Target, complement C1q tumor necrosis factor-related protein 2 from Aspidochirotida (possibly a single domain): MSVMGLFGNRKVHFSVAMTGKLEGRETSQPIRFDKVFSREPEELFSVEEKSSEFVCPRPGAYYFTFSIRADQGKSASVQLVKNQTPQVMNFVDLNDNNTGVSTQTVILDLQAGDKVWLRLDGGLDYGLRSHPLSPMITFTGISL

Starting design, a 94-residue minibinder: MKVEEFINLIKSIGVEPPNGALFGESGSSKLFLLRKKDSPKEETLKAELREKNGKYHVILRLLENGKVIEKVEAVISKEEYEEIEKVAKDVAGF

Co-folded model of the target and the binder:
């Protein structure tokens, strides 16, 4: 009997934020996170590693939620991506009331090594703006 | 590229199942993202539709590998606007 089966059932989570802003480019770009609210285990992630990816440690169902806010005068389309395939999209078009935080939530069945990450879609008219004292661009995941 | 040509691209795109079509809505604004089946370049059509002050704005984009390679931005008739929405929904299976 494998000892890995016993340890592979441990619950994991992360909750992170981007505190600054991200300007749209012609090419999509990953959202990188610079603040950690909580994370267990500490090595669960790619947050400090510039890719800002969750790397699934064991097979199972995982709950994800992410929040965005478009920059003033901008729109934003942010996709939650599993490996290379977009799963859900969070879209905000806010020139008339720029205060909205938009949130999307999904449960995904993952295999070990699967990567889950957020990307701002391509478009020079896109942009995100957070705040260092009240982050509005957040990404949270938890094993079920 | 003209709006009519983009509509024809939407009609002809074979969408990657099962999650090749995504839809987003923000107030009266709508965004369709249609990812082409079996596309090594990750060809994607995006249609962003915005109704504001009685005007019908669209931003239509063709992307390859996440990069915008064609963009059409226009104020169009209500009839064309509704056609784009209908065609995108039909292709996406929404």

The site centres on a target strand carrying hydrophobic Val88, Met89 and Phe91. Around it lie polar residues such as Ser75, Gln79 and Tyr126, and loops bearing acidic Glu26, Asp93, Asp121 and Asp125. Nothing here is measured: every structure and every effect on binding is a prediction. Each variant is built from and compared with the reference, the best design so far.

## Variant 1: L63W

Q: Binder Leu63 only grazes target Asp121. Is L63W worth pursuing for binding?

A: No, it is predicted to bind worse. Trp63 rests against target Asp121 and Gly122, while binder Arg50 gains contact with target Asn95 and binder Lys46 loses its packing against Asp121. The bulky ring may suit this polar edge poorly.

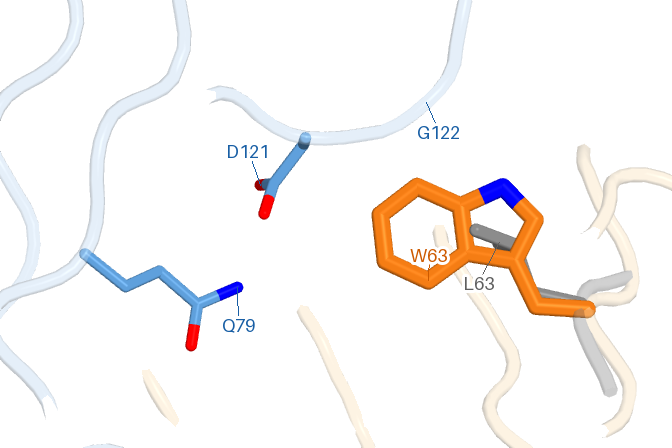
L63W near target Gln79, Asp121 and Gly122, with the old side chain gray, the new one orange and target residues blue. Throughout, dashed lines are the polar contacts of just the one model drawn; a bond that most other predictions lack is treated as absent in the text.

## Variant 2: E25M, S26R, K52A

Q: Binder Ser26 nestles against target Phe91, Val92 and Asp93, hydrogen-bonding to the Asp93 backbone. Binder Glu25 brushes Phe91, and binder Lys52 brushes target Asn95 and Asp96. Would you keep or drop a variant with E25M, S26R and K52A?

A: Drop it; predicted binding suffers badly, and no reliable bound arrangement emerges. Arginine may not fit the serine's snug position, though the three effects cannot be separated.

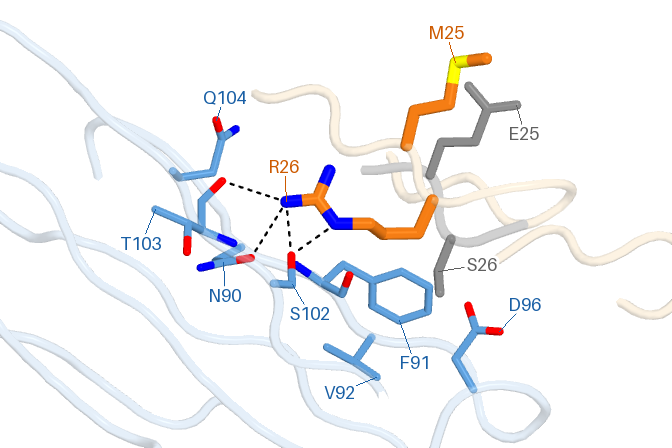
S26R and E25M, with target residues including Asn90, Phe91 and Val92.

## Variant 3: E25K

Q: Binder Glu25 has only glancing contact with target Phe91. In which direction does E25K push binding?

A: Nowhere; the prediction stays about level, and the reference stands. Lys25 also just skims Phe91, suggesting that charge matters little here. Binder Lys46 loses its packing against target Asp121 at no apparent cost.

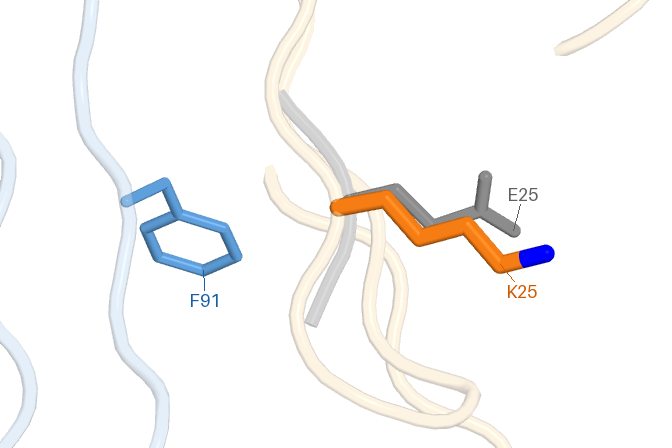
E25K beside target Phe91.

## Variant 4: L22G, G24S

Q: Binder Leu22 lies against target Val88 and Met89, and binder Gly24 lightly touches target Met89 and Phe91. If you try L22G with G24S, what outcome do you anticipate?

A: A steep predicted decline, with no dependable placement of the binder. Removing leucine probably strips away useful hydrophobic contact, although serine may also crowd the space that glycine leaves open.

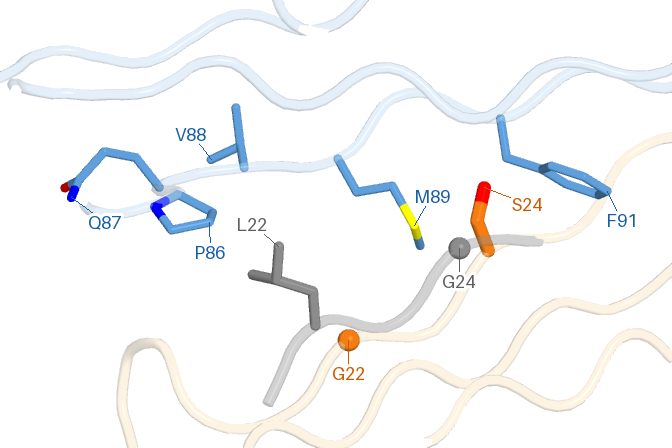
L22G and G24S, with target residues including Val88, Met89 and Phe91.

## Variant 5: E25V

Q: Binder Glu25 sits at the fringe of target Phe91. Can I order E25V without worrying about losing binding?

A: Yes, binding is expected to hold steady, though the reference keeps glutamate. Val25 hardly reaches the ring either, so its hydrophobic surface seems to go unused. Binder Lys46 again loses its packing against target Asp121.

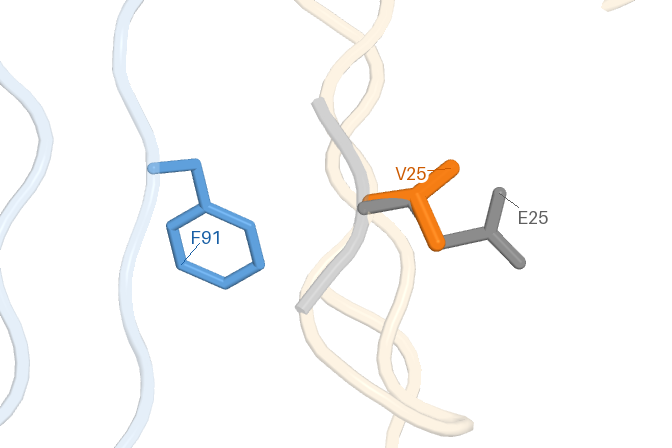
E25V beside target Phe91.

## Variant 6: S29Y, N65Y, V68N

Q: Binder Ser29 contacts target Phe91 and hydrogen-bonds to target Asp93, while binder Asn65 grazes target Thr27. Binder Val68 rests on target Gly122 and shares a backbone hydrogen bond with target Glu26. Is combining S29Y, N65Y and V68N worth pursuing?

A: No, predicted binding is far worse, and the complex cannot be modelled with confidence. Tyrosine may overfill position 29, or asparagine may replace valine's packing poorly, but neither is tested alone.

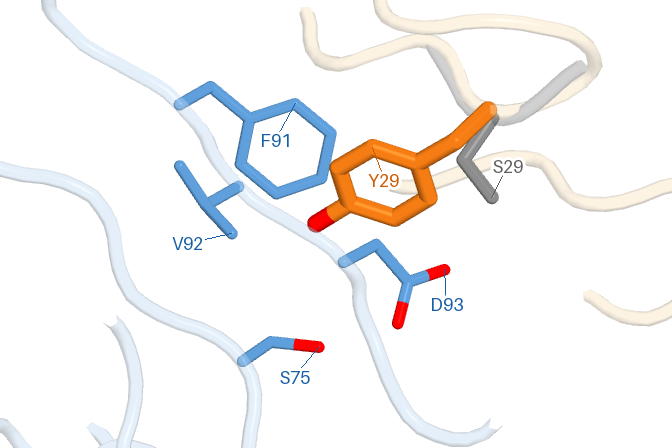
S29Y laid onto the reference's pose, near target Ser75, Phe91, Val92 and Asp93.

## Variant 7: S26R, E48L, R50M

Q: Binder Ser26 and Arg50 hold target Asp93 by a hydrogen bond and a salt bridge. Binder Glu48 lies against target Phe91, near target Asp93 and Asp125. Would you keep or drop a variant with S26R, E48L and R50M?

A: Drop it; computed binding falls sharply, leaving the binder's position uncertain. Replacing two partners of Asp93 at once is a plausible cause, and it obscures whatever E48L does.

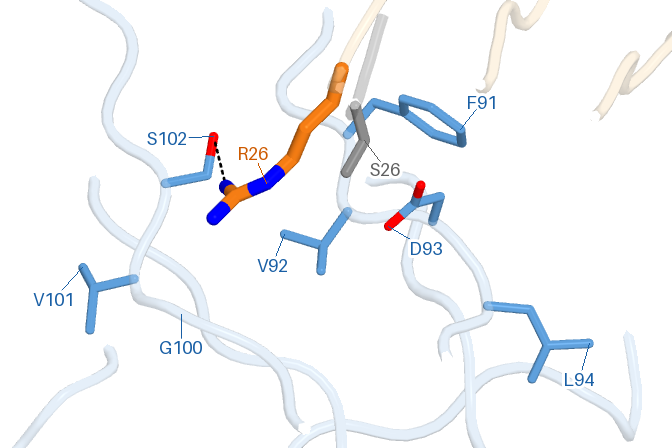
S26R, with target residues including Phe91, Val92, Asp93 and Leu94.

## Variant 8: I59M

Q: Binder Ile59 just reaches target Asp125. In which direction does I59M push binding?

A: Neither way; modelled binding stays put, as does the reference. Met59 makes no consistent contact with the target, so the original touch probably contributes little.

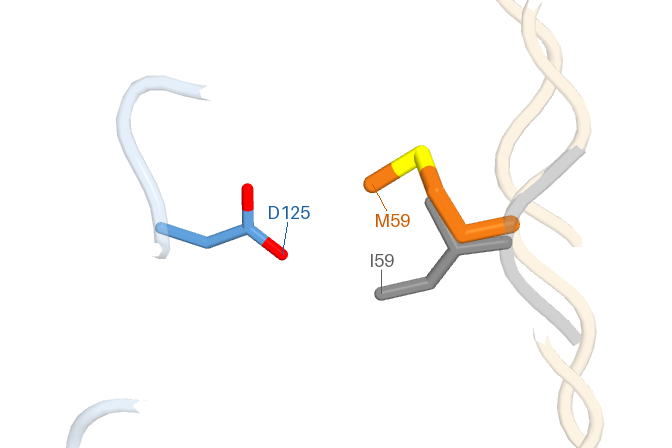
I59M near target Asp125.

## Variant 9: E48Q

Q: Binder Glu48 lies against target Phe91, close to target Asp93 and Asp125. If you try E48Q, what outcome do you anticipate?

A: A predicted improvement, and this becomes the reference. Gln48 keeps the Phe91 contact and hydrogen-bonds to target Asp93 and Tyr126, although binder Ser29 slips off Phe91. The likely reason is that a neutral amide of similar size removes repulsion between acids and can donate hydrogen bonds.

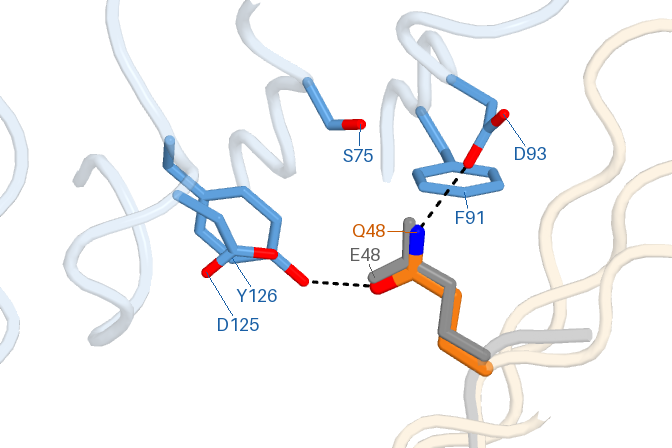
E48Q among target Ser75, Phe91, Asp93, Asp125 and Tyr126.

## Variant 10: P17I

Q: Binder Pro17 sits in a loop with no lasting target contact. Can I order P17I without worrying about losing binding?

A: No, binding is predicted to drop. Ile17 also stays clear of the target, yet binder Lys46 loses its packing against target Asp121 and its hydrogen bond to the backbone of target Gly122. Local contacts do not explain this; proline may help hold the binder's shape.

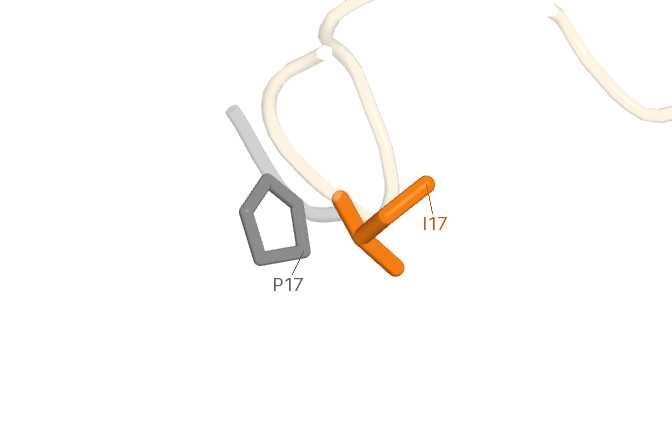
P17I, with no target residue close enough to draw.

## Variant 11: S28R, K30Y, K52T

Q: Binder Ser28 has no regular target contact, binder Lys30 skims target Phe91, and binder Lys52 now leans on target Asn95. Is combining S28R, K30Y and K52T worth pursuing?

A: No, it is predicted to bind far worse, with no trustworthy bound structure. The old contacts hardly explain such a loss; the substitutions may disturb the binder's strands or the loop leading into them.

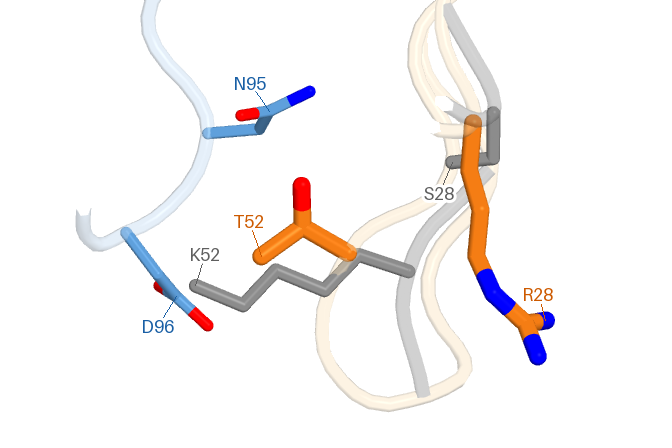
K52T and S28R, with target Asn95 and Asp96.

## Variant 12: E25Q, K52N

Q: Binder Glu25 brushes target Phe91, and binder Lys52 rests against target Asn95. Would you keep or drop E25Q with K52N?

A: Either way; predicted binding scarcely shifts, so the reference stands. Gln25 still brushes Phe91, while Asn52 lets go of the target. The Asn95 contact therefore looks dispensable.

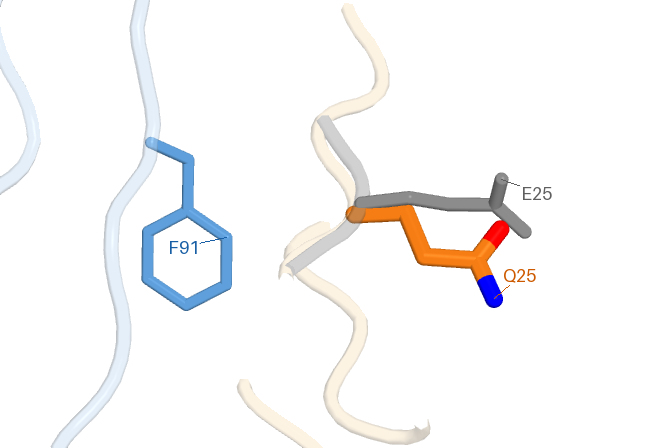
E25Q beside target Phe91.

## Variant 13: K46Q, N65Y, V68W

Q: Binder Lys46 forms a salt bridge with target Asp121 and hydrogen bonds with target Gly122 and Tyr126. Binder Asn65 grazes target Thr27, and binder Val68 meets target Glu26 and Gly122. In which direction do K46Q, N65Y and V68W push binding?

A: Far downward, in the prediction. Gln46 hardly reaches Asp121 or Tyr126, Tyr65 finds no steady partner, and binder Arg61 loses its hydrogen bond to Tyr126. Trp68 lies against target Glu26 and Leu124 without valine's backbone hydrogen bond. Its bulk may pry this edge apart, but no substitution is isolated.

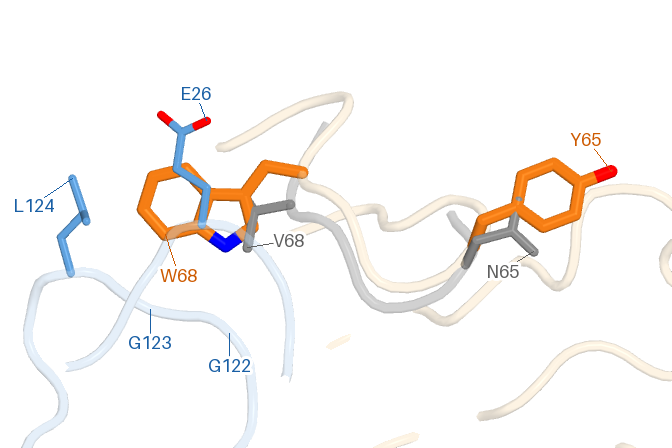
V68W and N65Y, with target Glu26, Gly122, Gly123 and Leu124.

## Variant 14: E25K, K46N

Q: Binder Glu25 skims target Phe91, while binder Lys46 bonds to target Asp121, Gly122 and Tyr126. If you try E25K with K46N, what outcome do you anticipate?

A: A computed improvement, and both enter the reference. Lys25 remains peripheral, and Asn46 keeps only the Tyr126 hydrogen bond. Binder Gln48 switches a hydrogen bond from Tyr126 to target Ser75, binder Arg61 settles against Tyr126, and binder Ser29 regains Phe91. Since E25K alone changes little in the starting design, K46N is the likelier cause. A shorter side chain may let its neighbours fit well enough to outweigh the lost salt bridge.

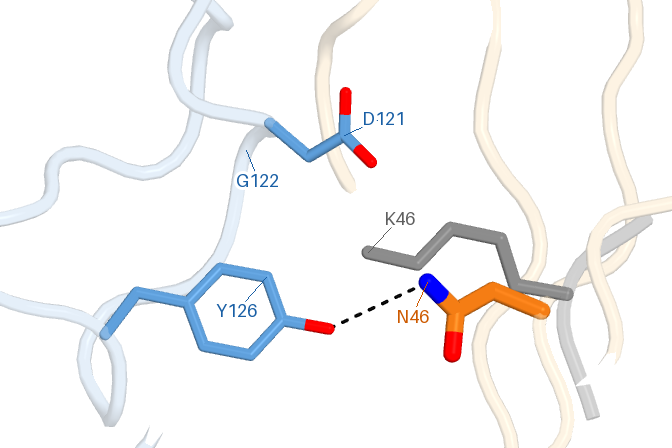
K46N near target Asp121, Gly122 and Tyr126.

## Variant 15: L33H, N46Q, K71R

Q: Binder Leu33 rests on target Met89, binder Asn46 hydrogen-bonds to target Tyr126, and binder Lys71 just reaches target Asp125. Can I order L33H, N46Q and K71R together without worrying about losing binding?

A: Yes, binding is predicted to improve, and this becomes the reference. His33 keeps the Met89 contact while touching and hydrogen-bonding to target Gln79. Gln46 bonds to target Asp121 as well as Tyr126, and Arg71 forms a salt bridge with Asp125, though binder Ser29 leaves target Phe91. Each substitution adds a polar partner, so all may contribute. Gln46 engages here but hardly does in variant 13, suggesting that its surroundings matter.

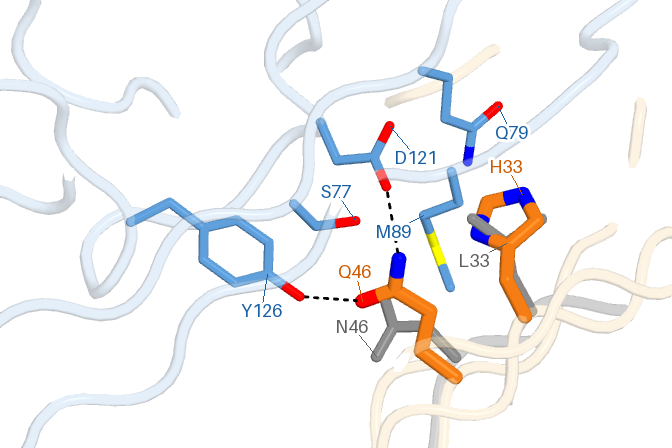
L33H and N46Q, with target Ser77, Gln79, Met89, Asp121 and Tyr126.

## Variant 16: N19Q, G24S, H33L

Q: Binder Asn19 grazes target Pro86 and Gln87, binder Gly24 skims target Met89 and Phe91, and binder His33 engages target Gln79 and Met89. Is combining N19Q, G24S and H33L worth pursuing?

A: No, modelled binding is worse, despite new contacts. Gln19 hydrogen-bonds to Gln87, Ser24 presses on Met89, and binder Arg35 meets Pro86. Leu33 keeps Met89 but gives up Gln79, a loss that may outweigh those gains, though crowding by Ser24 is also possible.

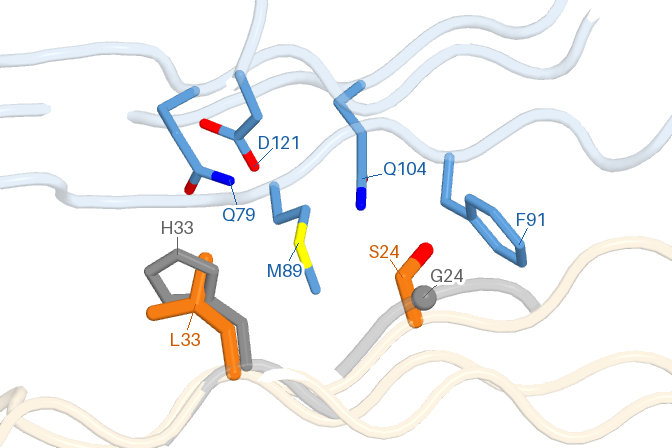
H33L and G24S, with target residues including Gln79, Met89 and Phe91.

## Variant 17: N19Q, H33I, R71E

Q: Binder Asn19 brushes target Pro86 and Gln87, binder His33 contacts target Gln79 and Met89, and binder Arg71 pairs with target Asp125. Would you keep or drop a variant with N19Q, H33I and R71E?

A: Drop it; predicted binding suffers greatly. Gln19 stays marginal, Ile33 retains only Met89, and Glu71 loses the salt bridge. Binder Leu22, Gln46 and Arg61 also lose interactions with target Val88, Asp121 and Tyr126, respectively. New hydrogen bonds from binder Ser26 and Ser28 to target Asn98 and Asp96 do not compensate. Repulsion from Asp125 and the missing Gln79 bond may together shift the binder.

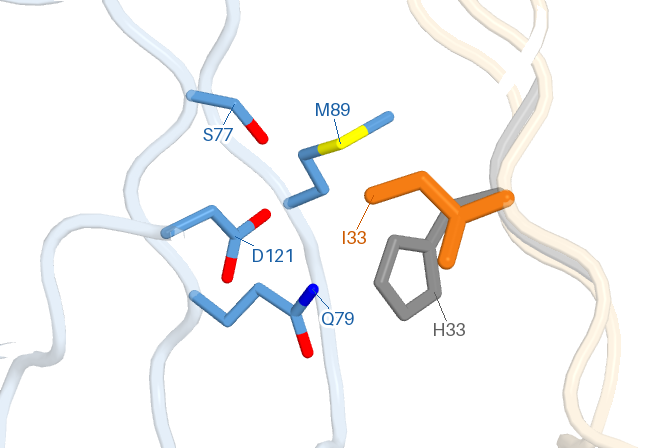
H33I near target Ser77, Gln79, Met89 and Asp121.

## What this target wants

The best design is variant 15: MKVEEFINLIKSIGVEPPNGALFGKSGSSKLFHLRKKDSPKEETLQAQLREKNGKYHVILRLLENGKVIERVEAVISKEEYEEIEKVAKDVAGF

It differs from the start by E25K, L33H, K46Q, E48Q and K71R, and is predicted to bind far better, with a confidently modelled interface.

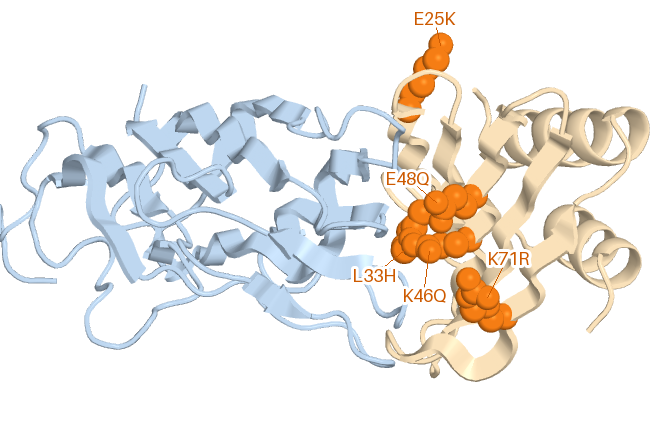
The final complex, with the target pale blue, the binder pale orange and side chains that differ from the start as orange spheres.

The predictions favor a hydrophobic centre, with binder Leu22 and Leu31 covering the patch formed by target Val88, Met89 and Phe91. Beside it, they favor side chains that both pack and hydrogen-bond: binder His33 at target Met89 and Gln79, and binder Gln48 at target Phe91, Ser75 and Asp93.

Around the acidic rim, they favor hydrogen-bond donors and well-placed positive charges. Binder Ser26, Ser29 and Arg50 hold target Asp93, while binder Arg61 and Arg71 pair with target Asp125. Not every acid seems to need a salt bridge, since a neutral amide at binder position 46 serves beside target Asp121 and Tyr126. At the edge, binder Gly66 and Val68 make backbone hydrogen bonds to target Ser28 and Glu26.

Binder positions 25 and 59 appear tolerant. The predictions argue against an acid at binder position 48, tryptophan at 63 and isoleucine in place of Pro17. With less certainty, because these changes come only in combinations, they also argue against an acid at 71, removing Leu22's side chain, enlarging Gly24, Ser26 or Ser29, and replacing His33, Asn65 or Val68.